# A minibinder for 2-amino-4-hydroxy-6-hydroxymethyldihydropteridine pyrophosphokinase

Target sequence, from Candidatus Pelagibacterales: MIHLNIGSNLSSKHGTKFENISIAINLLVEGKLRIKKISSFYETPSYPNKDLPKFVNLGLMVEYNFSYSRLLKKISIIERKIGRIKSKKNDPRVCDIDIIDFNGLIKKNSTLELPHPRCYNRNFVLYPIREIDPNWIHPILKKNVDFLIRELNQKARIEITRLHKSVII

Starting binder: MLKKIAKEAKKRAGISPKSEFTPILWKDDGSTYYHFRFVNPNKKSKDNKYAHFVQVKEKDGKITIKSVKKLPRDKDQ

Predicted complex (target, then binder):
Amino acid sequence: MIHLNIGSNLSSKHGTKFENISIAINLLVEGKLRIKKISSFYETPSYPNKDLPKFVNLGLMVEYNFSYSRLLKKISIIERKIGRIKSKKNDPRVCDIDIIDFNGLIKKNSTLELPHPRCYNRNFVLYPIREIDPNWIHPILKKNVDFLIRELNQKARIEITRLHKSVII
Amino acid sequence: MLKKIAKEAKKRAGISPKSEFTPILWKDDGSTYYHFRFVNPNKKSKDNKYAHFVQVKEKDGKITIKSVKKLPRDKDQ
Repeated sequence: MIHLNIGSNLSSKHGTKFENISIAINLLVEGKLRIKKISSFYETPSYPNKDLPKFVNLGLMVEYNFSYSRLLKKISIIERKIGRIKSKKNDPRVCDIDIIDFNGLIKKNSTLELPHPRCYNRNFVLYPIREIDPNWIHPILKKNVDFLIRELNQKARIEITRLHKSVII
Repeated sequence: MLKKIAKEAKKRAGISPKSEFTPILWKDDGSTYYHFRFVNPNKKSKDNKYAHFVQVKEKDGKITIKSVKKLPRDKDQ
């Protein structure tokens, strides 16, 4: 299984954050990802500057029959498309799509690191994974997602809020 | 219900009724939000080159079109 994470902090309207994420999911499916599970939306403060709009993230558990390199190229195209959606409010280009774990592959080169190098310490990554794949084991650390969440500092556990359940029909 | 909302969304957004759709939905503040990607499946149509992304809010049977965006499709579609 492949774990992706999608985030946005658009401030113009509540629906704008969710709209960008929904467009990203649809474009990924068009790009031959097969979605197995979608997490709820999770909300976290902007860091380091908490005066900025809050982030909304969700996790995807997917299958993909092509290479991680091909997926990275697709993600880059999708992020550029979403960043080019014009708005009179200068909507941010921020719809970040991250590959967290690609079938347990461990890989590092100048352009890529798998699993995502900082996922073990990110509440907005770990909480979605616990919801949709509670038996997930970090490919390098060999720790389950519940263990990684317990290792977060208390502030990281308190500042994250589960918002809504996502449903694909 | 989903097909009914999609039909109404196509009608109000001026999108071909023949367009197929991929839905994502969630609930917030007592409303249901539908995010459709509409594509005309006719490969000979100019509309096949684009997807319409339509956000619809539904509350107590009332349907509101929140946004309509048109994006070119990738050529490996």

All structures and binding effects described here come from computational prediction, not from experiment.

## Step 1: Position 53

Leucine in place of Phe53 makes the starting design a poorer predicted binder. On the binder's third strand, Phe53 rests against Ile23 and Leu27 of a target helix. The variant cannot be placed reliably on the target. Leucine is also hydrophobic, but may be too small to cover this patch.

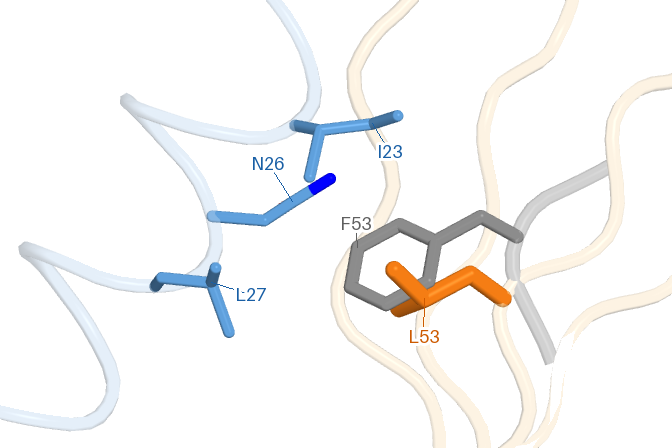
Leucine in place of Phe53 near target Ile23, Asn26 and Leu27, with the old side chain gray, the new one orange and target residues blue. In every panel, a dashed line is a polar contact in that particular model; a bond that most other predictions lack is treated as absent in the text.

## Step 2: Positions 27 and 37

With leucine in place of Lys27 and aspartate in place of Arg37, predicted affinity declines. Lys27, on the first strand, makes a backbone hydrogen bond to target His164. Arg37, on the second, lies against target Asn26 and forms a salt bridge with Glu30. The variant's position is uncertain. Aspartate could repel Glu30, although either replacement may be responsible.

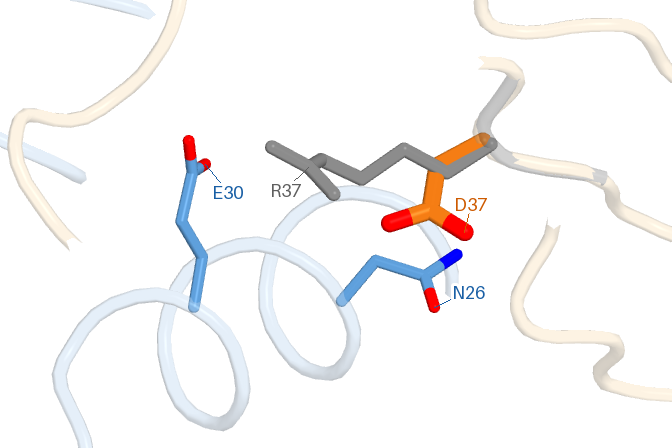
Aspartate in place of Arg37 near target Asn26 and Glu30, with the variant overlaid on the earlier design's pose.

## Step 3: Position 69

The binder is altered by tyrosine in place of Lys69, and its modelled grip loosens. From the fourth strand, Lys69 touches target Ile85 and pairs with Glu19. No dependable complex emerges with tyrosine, perhaps because a neutral ring suits this acidic neighborhood less than a flexible, positive side chain.

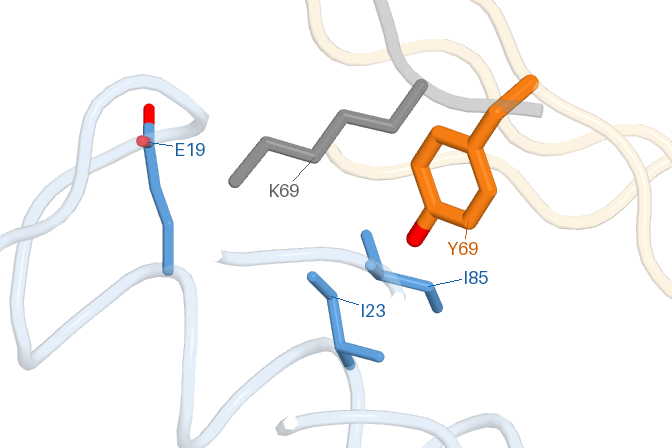
Tyrosine in place of Lys69, with target Glu19, Ile23 and Ile85.

## Step 4: Positions 28 and 71

The variant with lysine in place of Asp28 and isoleucine in place of Leu71 is expected to bind less strongly. Asp28, on the first strand, hydrogen-bonds to target His164, while Leu71, on the fourth, contacts target Ile85. The new binding geometry is unresolved, and the charge reversal cannot be separated from the change in branching.

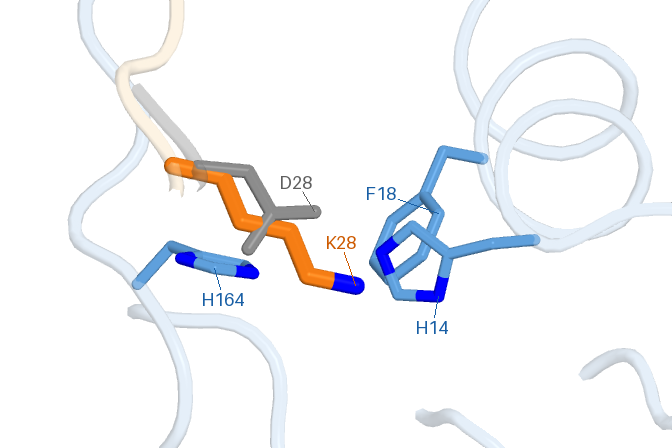
Lysine in place of Asp28 near target His14, Phe18 and His164, with the variant overlaid on the earlier design's pose.

## Step 5: Positions 69 and 73

Our model suggests that leucine in place of Lys69, together with tyrosine in place of Arg73, hinders recognition. Lys69 pairs with target Glu19, and Arg73, in the binder's final loop, with Glu30. The variant finds no clear placement. Removing two positive charges from an acidic surface is a plausible cause, with each one's share unknown.

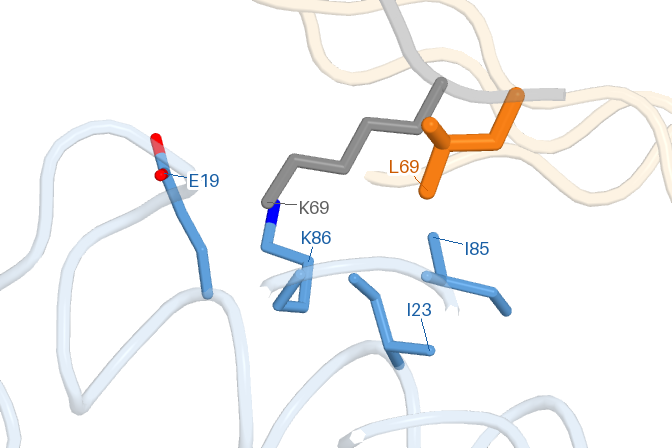
Leucine in place of Lys69, with target Glu19, Ile23, Ile85 and Lys86.

## Step 6: Positions 25 and 35

In silico, isoleucine in place of Leu25 and asparagine in place of His35 should raise affinity. On the binder's first strand, Leu25 forms a backbone-to-backbone hydrogen bond with target Val167; isoleucine bonds to Ile168 instead. On the second strand, His35 touches target Glu19 and Ser22, while asparagine keeps only Ser22.

Isoleucine favors extended backbones and may help the strands pair in this shifted arrangement, though neither replacement is tested alone. Both are carried forward.

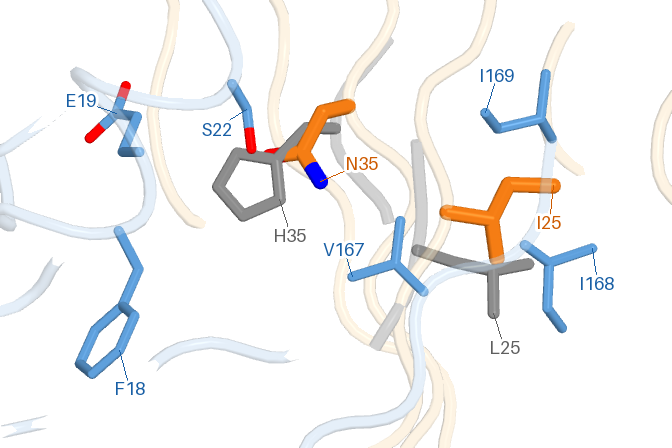
Isoleucine in place of Leu25 and asparagine in place of His35, with target Phe18, Glu19, Ser22 and Val167 to Ile169.

## Step 7: Positions 26 and 69

Relative to the best design so far, glutamine in place of Trp26 and asparagine in place of Lys69 make a much poorer predicted binder. Trp26 projects from the first strand against target Phe18, Phe41 and Val167, whereas Lys69 now only grazes Glu19 and Ile23. The variant has no reliable orientation. Losing the ring from that hydrophobic cluster seems the likelier cause, but other replacements of Lys69 have also fared badly.

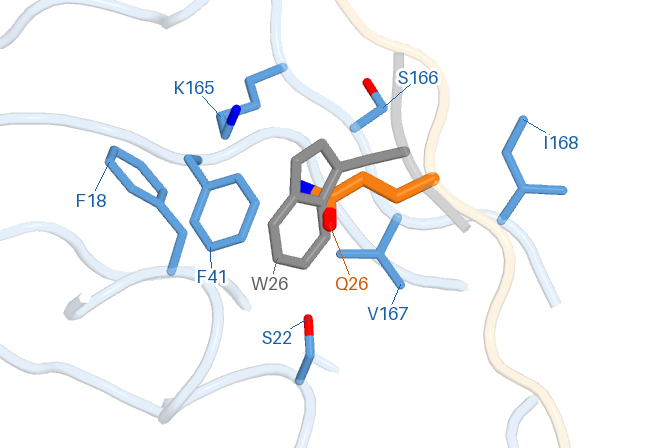
Glutamine in place of Trp26, with target Phe18, Ser22, Phe41 and Lys165 to Ile168.

## Step 8: Position 23

With alanine in place of Pro23, predicted affinity improves. This first-strand proline has no consistent contact with the target, and alanine merely brushes target Asn26. The neighboring binder residue Thr22, however, gains a hydrogen bond to Asn26. Releasing proline's backbone constraint may let the strand settle closer. Alanine is kept.

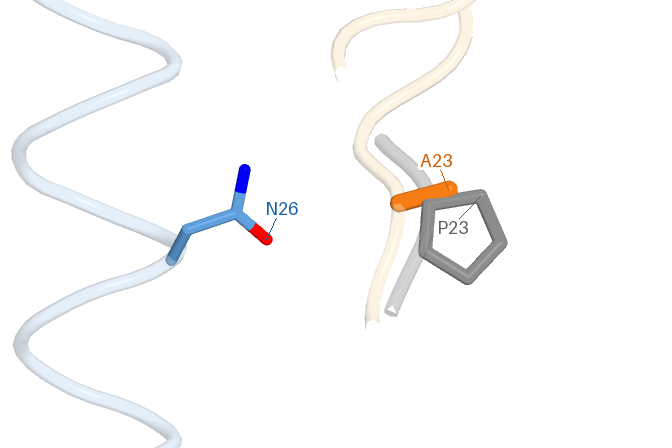
Alanine in place of Pro23, with target Asn26.

## Step 9: Position 27

The binder receives proline in place of Lys27, and its modelled grip loosens sharply. By now Lys27 lies against target Ile168 and shares a backbone hydrogen bond with Ser166. The variant cannot be positioned with confidence. Proline lacks an amide hydrogen and distorts strands, so it probably disrupts this pairing.

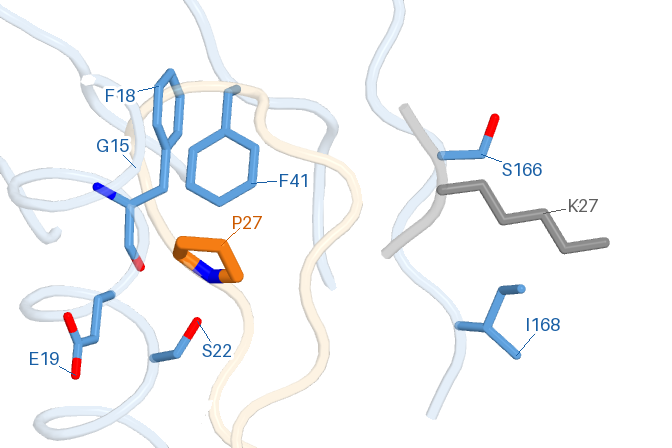
Proline in place of Lys27 near target residues including Phe18, Ser166 and Ile168, with the variant overlaid on the earlier design's pose.

## Step 10: Position 37

The variant with methionine in place of Arg37 is predicted to bind more strongly. It gives up the salt bridge to target Glu30, but still lies along Asn26 and Glu30 and also reaches Leu27. A long, flexible side chain therefore seems to matter more here than positive charge, consistent with the decline when short, acidic aspartate was one of two replacements. Methionine is carried forward.

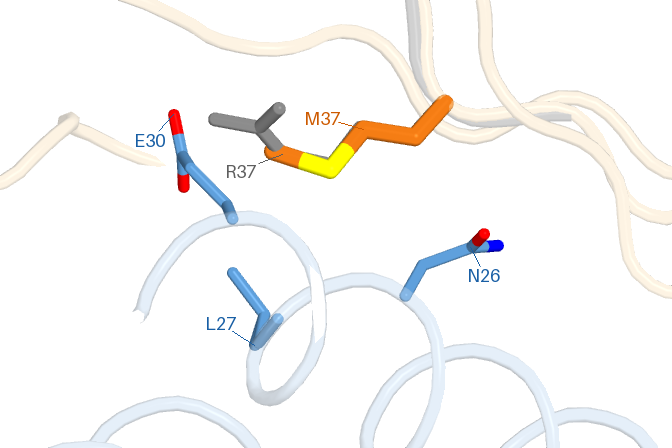
Methionine in place of Arg37, with target Asn26, Leu27 and Glu30.

## Step 11: Position 77

Our model suggests that tyrosine in place of Gln77 scarcely affects recognition. The binder's last residue only skims target Glu30 and Lys32, whereas tyrosine settles against Glu30 and Lys74. Closer contact brings no evident benefit, possibly because ordering a mobile chain end has its own cost. Glutamine stays.

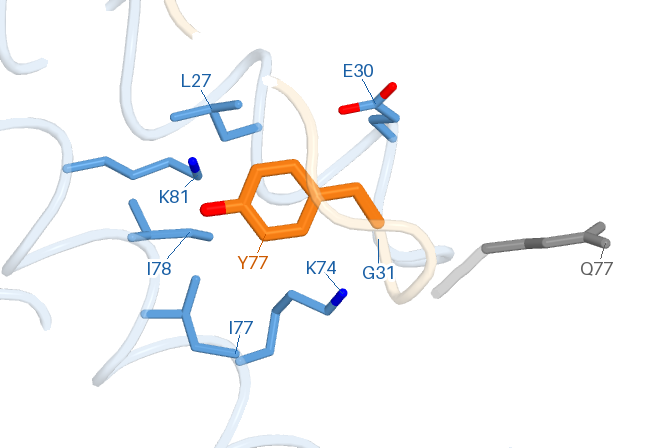
Tyrosine in place of Gln77 near target residues including Glu30 and Lys74, with the old binder overlaid on the new pose.

## Step 12: Position 24

In silico, glutamate in place of Ile24 should greatly lower affinity. This first-strand isoleucine sits against Ser22 and Ile25 of the target helix, and without it no trustworthy complex is obtained. Glutamate would probably have to shed water beside a nonpolar side chain, with no opposite charge to compensate.

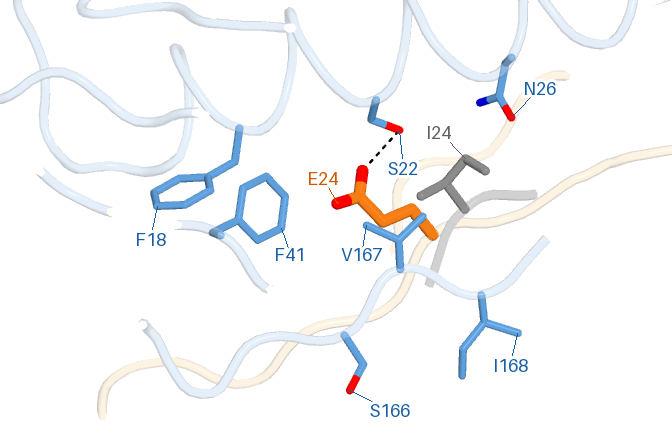
Glutamate in place of Ile24, with target residues including Phe18, Ser22, Asn26 and Val167.

## Step 13: Positions 26 and 77

Relative to the best design so far, tyrosine in place of Trp26 and asparagine in place of Gln77 give a roughly equivalent predicted binder. Tyrosine retains tryptophan's contacts with target Phe18, Phe41, Lys165 and Val167, losing only Ser22. Asparagine, like glutamine, makes only glancing contacts around target Glu30. Read alongside step 7, this suggests that position 26 needs an aromatic ring, though not necessarily tryptophan's. Neither replacement is kept.

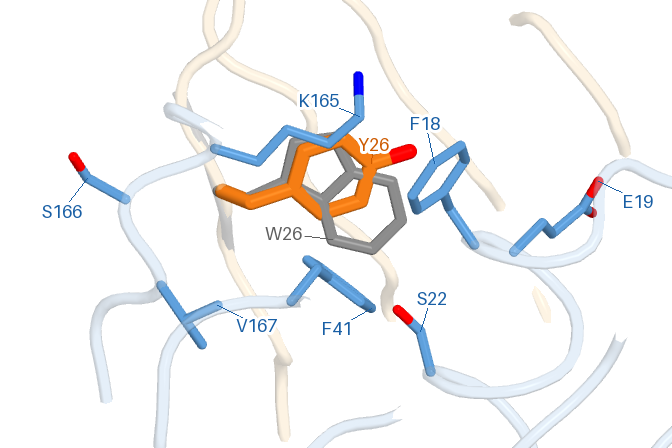
Tyrosine in place of Trp26, with target residues including Phe18, Ser22, Phe41, Lys165 and Val167.

## Step 14: Position 73

With glutamate in place of Arg73, predicted affinity declines steeply. The loop's salt bridge with target Glu30 gives way to two negative charges close together. Elsewhere, binder Ile24 loses contact with target Ser22, and binder Asp28 loses a salt bridge with target Lys165. The repulsion appears to disturb the fit well beyond the loop.

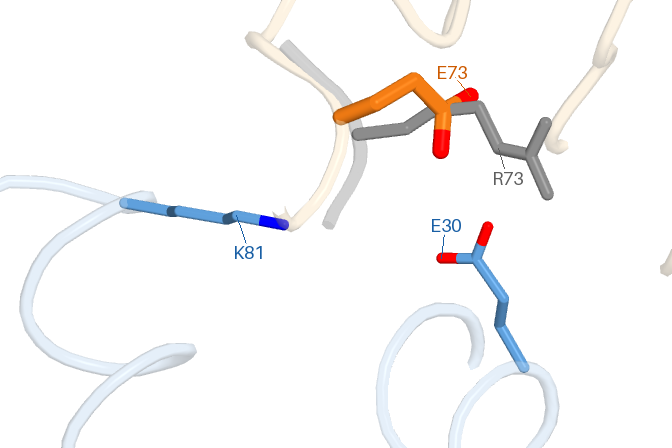
Glutamate in place of Arg73, with target Glu30 and Lys81.

## Step 15: Positions 2 and 24

The binder is altered by asparagine in place of Leu2 and valine in place of Ile24, and its modelled grip tightens. Position 2, in the binder's helix, has no lasting target contact before or after. Valine meets the same target residues as isoleucine, Ser22 and Ile25, and unlike glutamate remains nonpolar. The contacts do not explain the gain or assign it to either replacement. Both are kept.

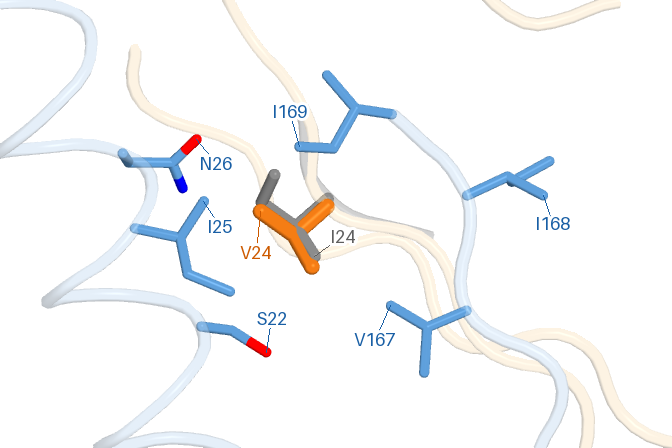
Valine in place of Ile24, with target Ser22, Ile25, Asn26 and Val167 to Ile169.

## What the target wants from a binder

The best design overall comes from step 15. It combines Asn2, Ala23, Val24, Ile25, Asn35 and Met37, has a confidently modelled interface, and is predicted to bind far better than the starting design.

Final binder: MNKKIAKEAKKRAGISPKSEFTAVIWKDDGSTYYNFMFVNPNKKSKDNKYAHFVQVKEKDGKITIKSVKKLPRDKDQ

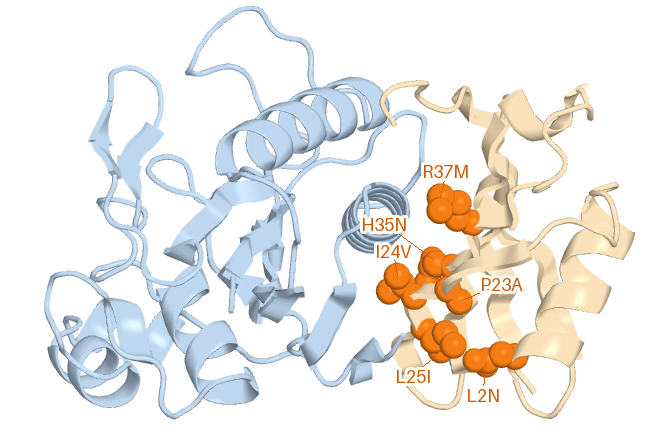
The final complex, with the target pale blue, the binder pale orange and side chains that differ from the start as orange spheres.

The predictions favor a first strand whose backbone pairs with the target, binder Ile25 with Ile168 and binder Lys27 with Ser166. Alanine is preferred to proline at position 23, where it accompanies a hydrogen bond from binder Thr22 to target Asn26.

They also favor nonpolar side chains at four binder positions: valine or isoleucine at 24 against target Ser22 and Ile25, an aromatic ring at 26 against Phe18 and Phe41, methionine at 37 along Asn26 and Glu30, and phenylalanine at 53 over Ile23 and Leu27.

Complementary charges complete the modelled interface. Binder Arg73 pairs with target Glu30, Asp28 with Lys165, and the untested Asp74 with Lys74 and Lys81. Lys69 is best retained, although it ends up against target His14 without its original salt bridge, so the reason is unclear. Position 77 appears tolerant.

Above all, the predictions argue against proline at 27, an acidic residue at 24 or 73 and, with less certainty, loss of the ring at 26.